The target was a bacterial xylose isomerase-like TIM barrel domain-containing protein.

Target sequence: MVPGLTLTLDYTHFTYQGLPDDAIEPLLAHASHFHARAACRGKLQAPLKQNTIDYRRVLRAMKGANYSGFVVLEYVWVDWMGCNEVDNLSETILLRDLLCSSARDA

Starting nanobody, numbered sequentially along the chain: QVQLQESGGGLVQAGGSLRLSCAASGSISSNNLMGWYRQAPGKEREFVATIFSDGSTYYADSVKGRFTISRDNAKNTVYLQMNSLKPEDTAVYYCAVIDLPGYYSGYPRVYWGQGTQVTVSS

Here is the predicted structure of the unmutated complex.
């Protein structure tokens, strides 16, 4: 890692390739921006009901790492990697609600 | 293209030790993680340990205190020292390199080894 530089962390690119959350979690210590969307193995954007990223655990890990960066909901519409298979507005609202409720419980 | 060559697996009695090695050849950026994952029969692949290019280490709870990950950046080689082995450590162990070119993780390049069998008899 280059000293003094930080990452924009998006779990979904790792999740898509089959990495589990605990392999990704250490990257939070190196991140200043976080991009959230629902995903599973083989789907970079997935309906929330198919999501395998444990966002409750992510929020707890952010608290433990004193993460003070930004969190952005990032649903896109593009053909490549299948990012054209969900209703982006509806899924953004569902994930926002999950993140807000998970943050209150943390 | 990155190629990974694993070695060091084998059969060992419970309480014993093994040292796994994985050498990466090809072009990877200076910003990368090297690590180990394992998969037992009928189970999903699980995280074991990773080490950042800056030397920071991360371990699954099930192996903390027993396994030690290290790397030699000059050789692009990662090692896993496995001590106090238990039958539940039996699995195929896969080396992985996660290459993070630039400072955005949006396109991580993940490379996997072919795996090496570790069998711990009781």
């Amino acid at each position: 890692m280059v000293p003094g530089l930080t990452l924009t962390l998006d779990y979904t690119h790792f999740t898509y390739q089959g990495l589990p959350d605990d392999a990704i979690e250490p990257l939070l210590a190196h991140a200043s921006h976080f991009h959230a969307r629902a995903a599973c193995r083989g789907k970079l954007q997935a309906p929330l009901k198919q999501n395998t990223i444990d966002y409750r655990r992510v929020l707890r890990a952010m608290k433990g790492a004193n993460y003070s960066g930004f969190v952005v909901l990032e649903y896109v519409w593009v053909d490549w990697m299948g990012c054209n298979e969900v209703d982006n507005l509806s899924e953004t609202i569902l994930l926002r609600d999950l993140l807000c409720s998970s943050a209150r419980d943390a | 293209q990155v190629q990974l060559q694993e070695s060091g697996g084998g059969l060992v009695q419970a309480g014993g030790s093994l040292r796994l090695s994985c050498a990466a050849s090809g072009s990877i950026s200076s910003n990368n993680l090297m690590g180990w994952y394992r998969q037992a029969p009928g189970k999903e692949r699980e995280f074991v340990a990773t080490i950042f290019s800056d030397g920071s280490t991360y371990y699954a709870d099930s192996v903390k205190g027993r396994f030690t990950i290290s790397r030699d950046n000059a050789k692009n080689t990662v090692y896993l020292q496995m001590n106090s082995l238990k039958p539940e450590d039996t699995a195929v162990y896969y080396c992985a390199v996660i290459d993070l070119p630039g400072y955005y993780s949006g396109y991580p390049r993940v490379y996997w080894g072919q795996g090496t069998q570790v069998t711990v008899s009781s």

All structures and binding changes were computational predictions, not laboratory measurements.

Predicted binding change for Y103W: essentially none. In CDR3, tryptophan lost tyrosine's contact with target Val2 but still touched Leu5 and kept the backbone hydrogen bond to Thr8, which may have mattered more than the ring. The starting sequence remained the working design.

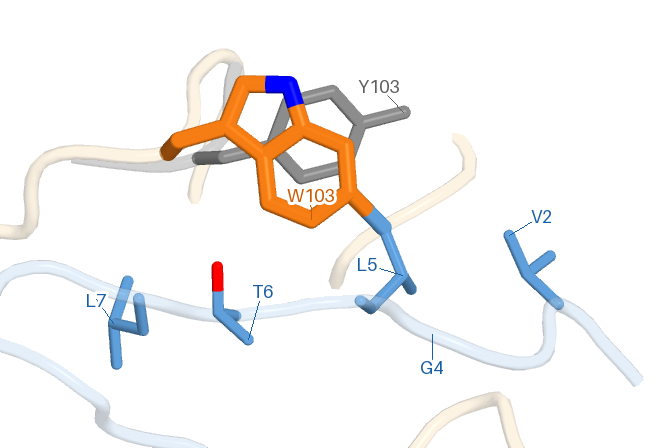
Y103W near target Val2 and Leu5, with the old side chain gray, the new one orange and target residues blue. Dashes in these pictures mark polar contacts in a single prediction; the text goes by what most predictions agree on, which may be fewer bonds.

Relative to the working design, N31L, Y58E and G106K together made the nanobody a better predicted binder. In CDR1, Leu31 touched target Met1 as asparagine had. In CDR2, Glu58 kept tyrosine's contact with target Pro26, reached Asp22 and formed a salt bridge with Arg57, although it lay near the like-charged Glu25. In CDR3, Lys106 traded glycine's backbone hydrogen bond to target His13 for packing there, salt bridges with Asp10 and Glu74, and a hydrogen bond to His35. The new charge pairs plausibly helped, but no single mutation could be credited. All three were carried forward.

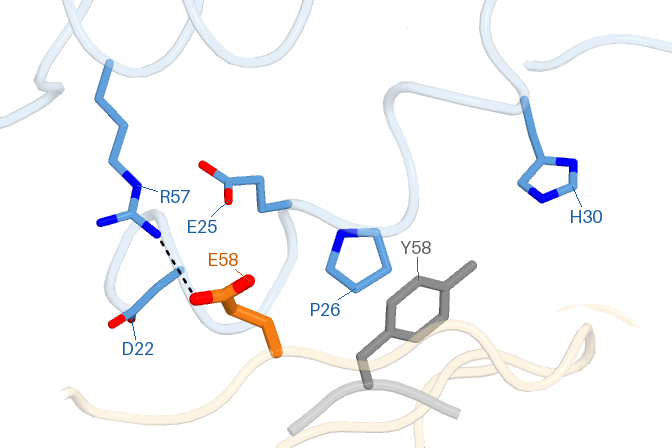
Y58E with target Asp22, Glu25, Pro26 and Arg57.

The I98L variant was set against the working design, and its predicted binding was inferior. In CDR3, Ile98 had rested against target Phe14 and Leu19; leucine kept Phe14 but exchanged Leu19 for Leu27. Binder Leu33 also lost target Ile24. Moving the side-chain branch apparently disturbed the hydrophobic fit, and Ile98 stayed.

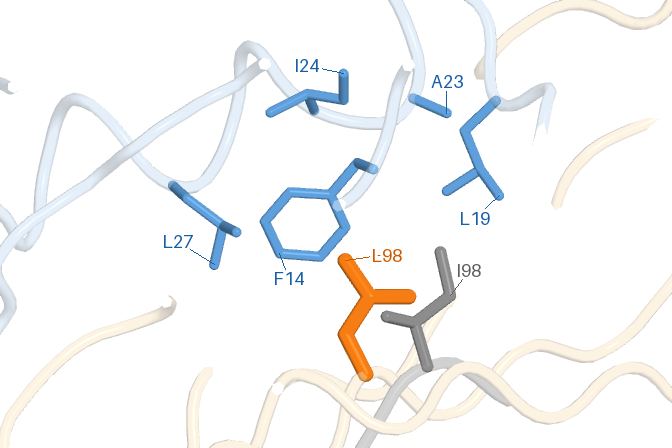
I98L among target Phe14, Leu19 and Leu27.

Predicted binding change for L33F: a decrease. Leu33 in CDR1 had met the target's helical Ile24 and Leu27, whereas phenylalanine touched Leu27 and His30. Binder Thr50 also lost its hydrogen bond to the backbone of target Ala23. The ring was probably too bulky to sit where leucine had, and it was dropped.

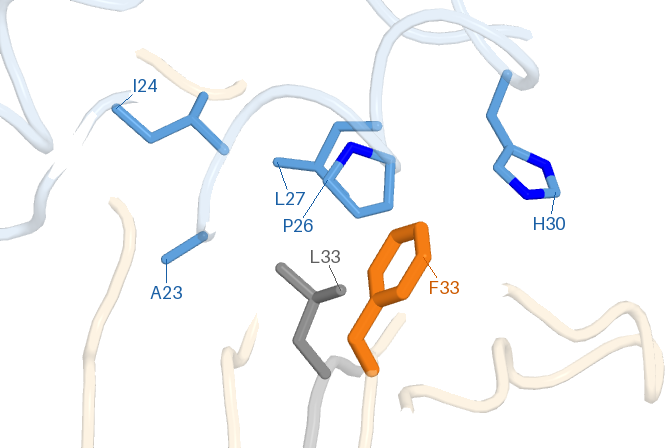
L33F beside target Ile24, Leu27 and His30.

Compared with the working design, T50I gave a poorer predicted binder. Thr50 in CDR2 had touched target Ala23 and Pro26 and hydrogen-bonded to the Ala23 backbone. Isoleucine, lacking a hydroxyl, kept only Pro26. Binder Tyr37 picked up a bond to that backbone, apparently without making up the loss, so threonine was retained.

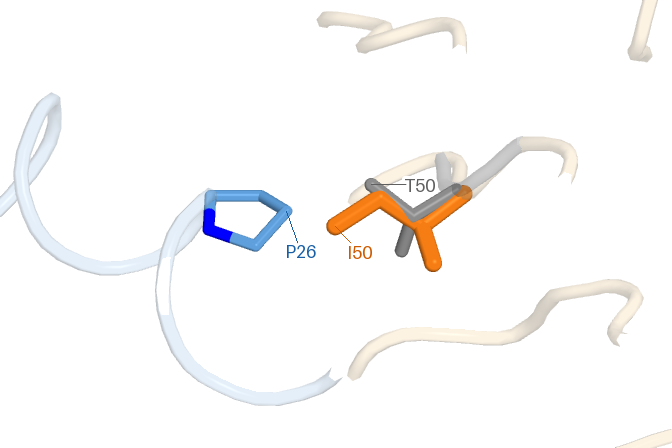
T50I at target Pro26, with the old binder laid onto the new pose.

The I98F variant proved inferior to the working design in predicted binding. Phenylalanine kept target Phe14 but lost Leu19, and the nanobody adopted a different pose. The space that held isoleucine seemed unable to take a ring, and the mutation was discarded.

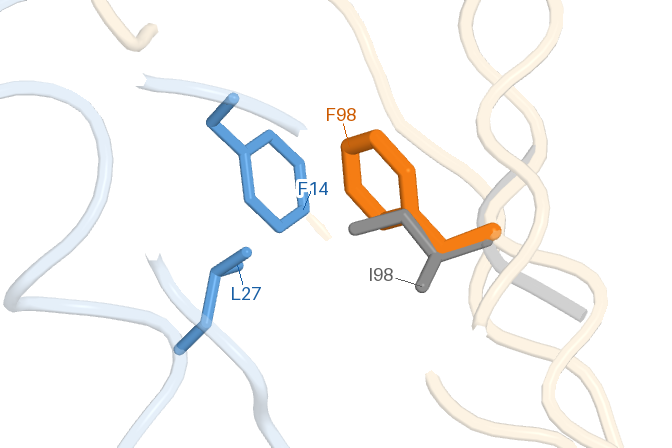
I98F near target Phe14 and Leu27, with the old binder laid onto the new pose.

Predicted binding change for E58H: an increase. Histidine gave up glutamate's salt bridge but hydrogen-bonded to target Asp22 and Arg57 while lying against Glu25 and Pro26. A largely neutral ring that can both donate and accept hydrogen bonds probably suited this mixed-charge patch better than a carboxylate next to Glu25. His58 joined the working design.

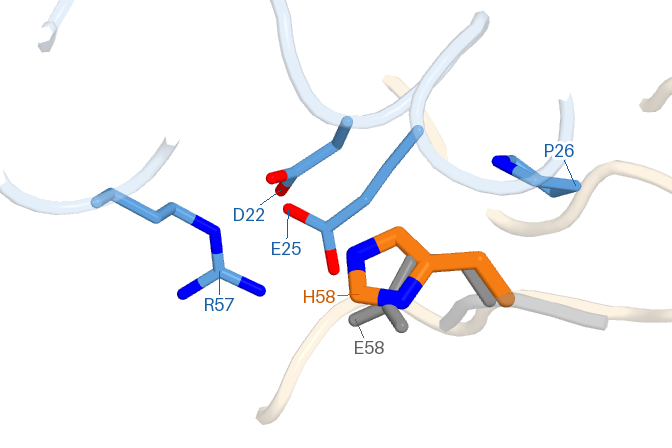
E58H among target Asp22, Glu25, Pro26 and Arg57.

Relative to the working design, Y107S made the nanobody a far poorer predicted binder. Tyr107 in CDR3 had leaned on target His13 and Trp80, with a backbone hydrogen bond to His13. Serine held no lasting contact, suggesting that the ring both supplied packing and positioned the loop. Tyrosine stayed.

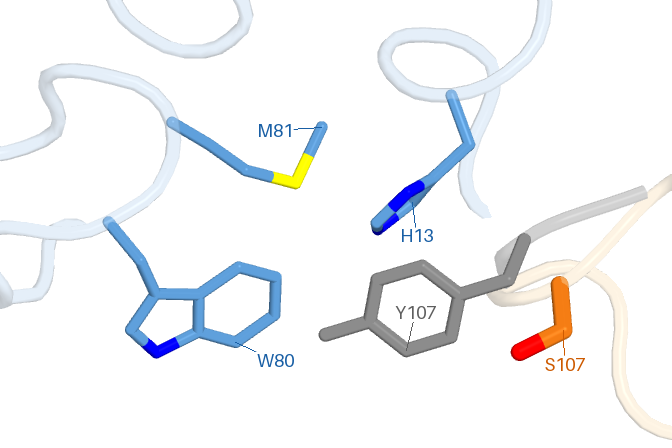
Y107S near target His13, Trp80 and Met81.

The variant combining H58Y, K106G and V110I was set against the working design, and its predicted binding was far inferior. Tyr58 retained only target Pro26, losing the hydrogen bonds to Asp22 and Arg57. Gly106 regained a backbone bond to target His13 but gave up Asp10, His35 and Glu74. In CDR3, Ile110 met target Gln17 and Leu19, which valine had only grazed. The lost polar contacts likely outweighed that gain, though the effects could not be separated. None was kept.

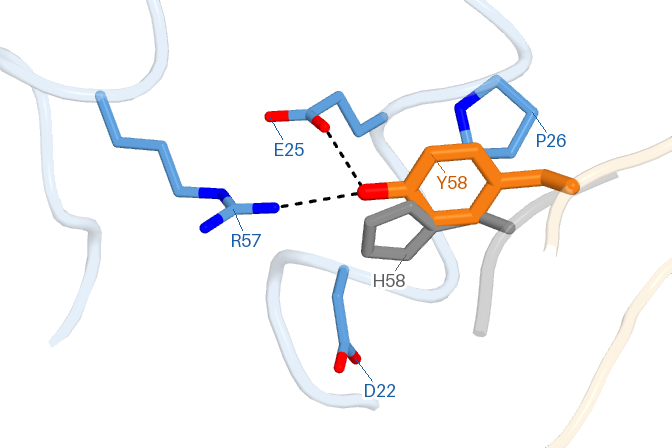
H58Y with target Asp22, Glu25, Pro26 and Arg57.

Predicted binding change for I98L, now alongside His58: a large decrease. This time leucine kept both target Phe14 and Leu19, so its own contacts did not explain the result. Binder Leu33 again lost target Ile24, and binder Thr50 lost its bond to Ala23, hinting that isoleucine's shape helped seat the neighboring residues. Ile98 remained.

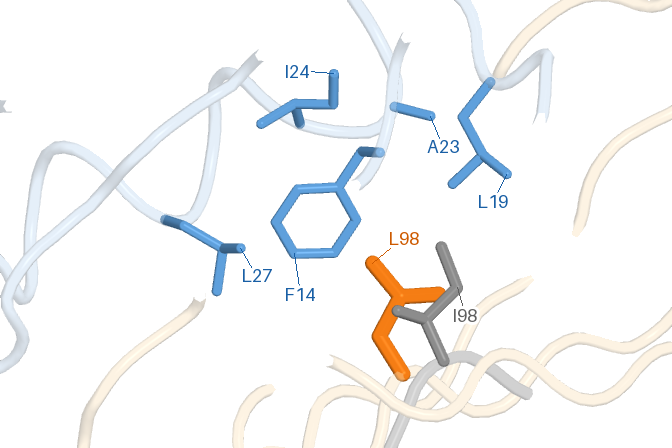
I98L among target Phe14, Leu19, Ile24 and Leu27.

Compared with the working design, D54Q produced a better predicted binder. In CDR2, glutamine still touched target His30 but lacked aspartate's hydrogen bond to it. Binder Ser56 now bonded to His30 and touched Pro26, while binder contacts with target Met1 and Trp80 disappeared. Removing the charge may have let CDR2 settle against the helix, though the contacts gave no clear explanation. Gln54 was carried forward.

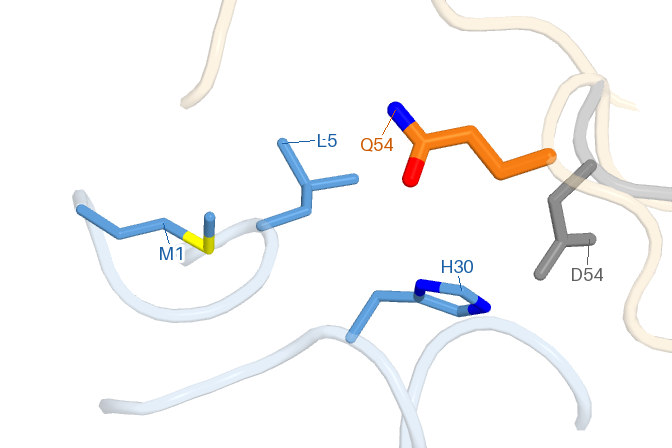
D54Q near target Met1, Leu5 and His30.

The S105G variant was far inferior to the working design in predicted binding. Ser105 in CDR3 had paired backbone to backbone with target Thr8, hydrogen-bonded to the backbones of Thr8 and Asp10, and touched Leu9 and Phe14. With glycine, the complex could not be placed reliably. Losing the hydroxyl and adding flexibility probably unfastened the loop from the target strand, and serine was retained.

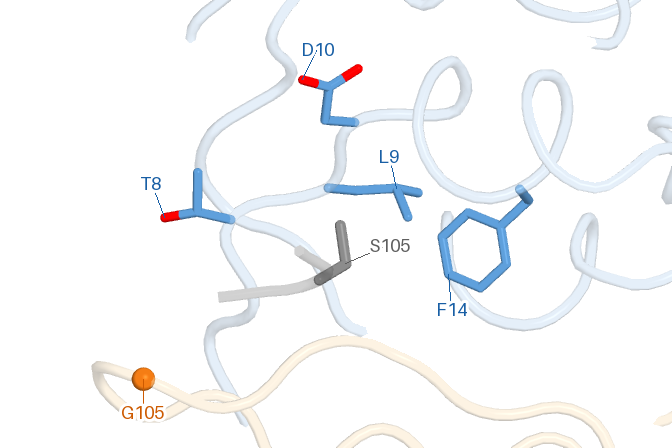
S105G by target Thr8, Leu9, Asp10 and Phe14, with the variant laid onto the earlier design's pose.

Predicted binding change for Y103L: none to speak of. Leucine lost tyrosine's contact with target Leu7 but kept Leu5 and the backbone bond to Thr8. As with tryptophan, the main chain appeared to do the essential work. The working design kept Tyr103.

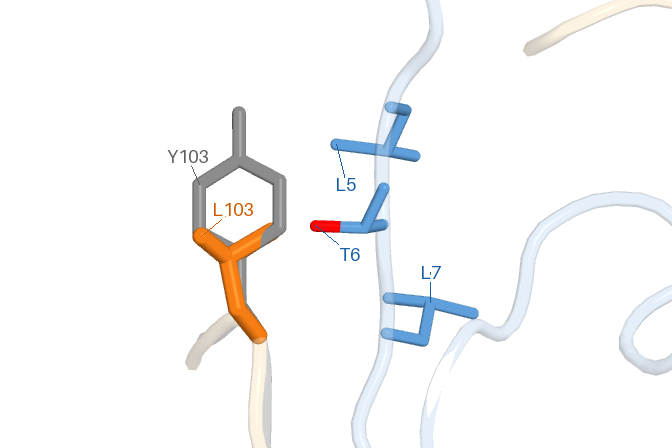
Y103L beside target Leu5, Thr6 and Leu7.

Relative to the working design, I98H, S105D and K106Y together made a far poorer predicted binder. His98 kept target Phe14 but lost Leu19, and Asp105 held none of serine's contacts. Tyr106 touched target Thr8 and His35 instead of His13, by then lysine's only partner. The pose shifted, and binder Leu33 left the target helix. Polar groups at hydrophobic or closely fitted sites may have been responsible, but blame could not be divided. All three were dropped.

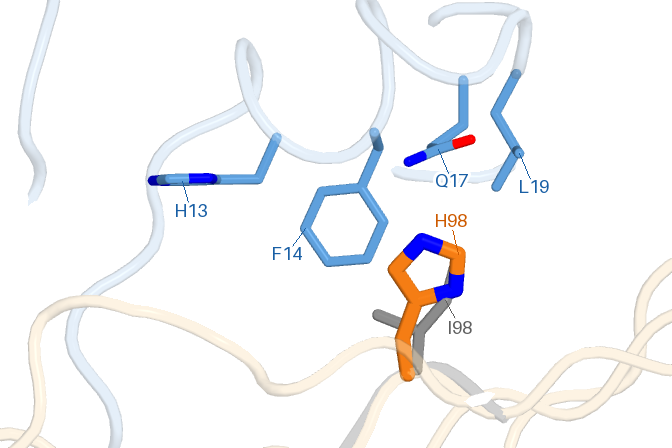
I98H near target His13, Phe14 and Leu19, with the old binder laid onto the new pose.

The variant carrying L100F, Y104Q and S105G in CDR3 was set against the working design, and its predicted binding was far inferior. Leu100 had touched target Phe14 and Leu27, but in a shifted pose phenylalanine met Leu7 instead. Gln104 lost tyrosine's contact with target Thr8, and Gly105 only brushed the strand. Since S105G alone had been very damaging, the other two mutations could not be judged. None was adopted.

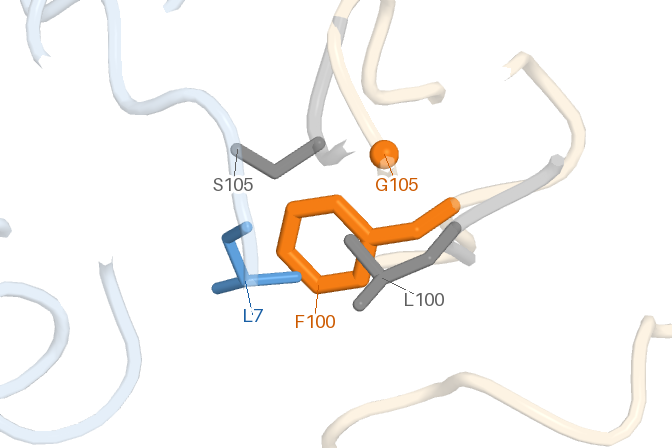
S105G and L100F near target Leu7, with the old binder laid onto the new pose.

Predicted binding change for L33F, L100S and V110D together: a large decrease. Phe33 kept target Leu27 but exchanged Ile24 and Pro26 for Phe14, Leu19 and Ala23. Ser100 scarcely reached leucine's former partners, target Phe14 and Leu27, and Asp110 replaced valine's contact with target Leu19 by a hydrogen bond to Gln17. The pose shifted, plausibly because the hydrophobic cluster was disrupted in several places. The variant was discarded.

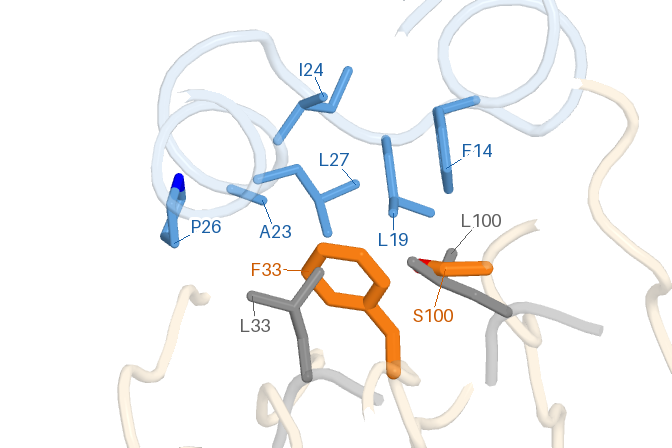
L33F and L100S among target Phe14, Leu19, Ile24 and Leu27.

The best design overall carried N31L, D54Q, Y58H and G106K. It had a confidently modelled interface and was predicted to bind far better than the starting nanobody.

Final sequence: QVQLQESGGGLVQAGGSLRLSCAASGSISSLNLMGWYRQAPGKEREFVATIFSQGSTHYADSVKGRFTISRDNAKNTVYLQMNSLKPEDTAVYYCAVIDLPGYYSKYPRVYWGQGTQVTVSS

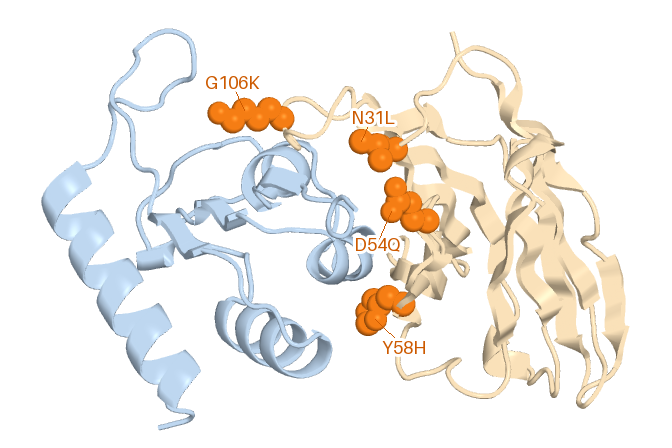
The whole final complex, with the target pale blue, the binder pale orange and side chains that differ from the start as orange spheres.

The predictions favored a CDR3 fastened to the target strand at Thr8, with the small hydroxyl of binder Ser105 bonding to the target backbone and the ring of binder Tyr107 against target His13. Binder position 103 accepted tyrosine, tryptophan or leucine, all of which preserved the backbone pairing. The target's hydrophobic surface at Phe14, Leu19, Ile24 and Leu27 was best matched by aliphatic side chains: binder Leu33, specifically isoleucine at 98, and probably Leu100, which was never changed alone.

Along the target helix from Asp22 to His30, the predictions favored uncharged polar binder residues: Thr50 for the Ala23 backbone, Gln54 beside His30, and His58 for Asp22, Glu25 and Arg57. Binder Leu31 and Lys106 were never tested singly, and neither the former's contact nor the latter's salt bridges persisted. The changes to avoid were rings at binder positions 33 and 98, leucine at 98, acids at 54 and 58, loss of the hydroxyl at 50 or 105, and a small side chain at 107.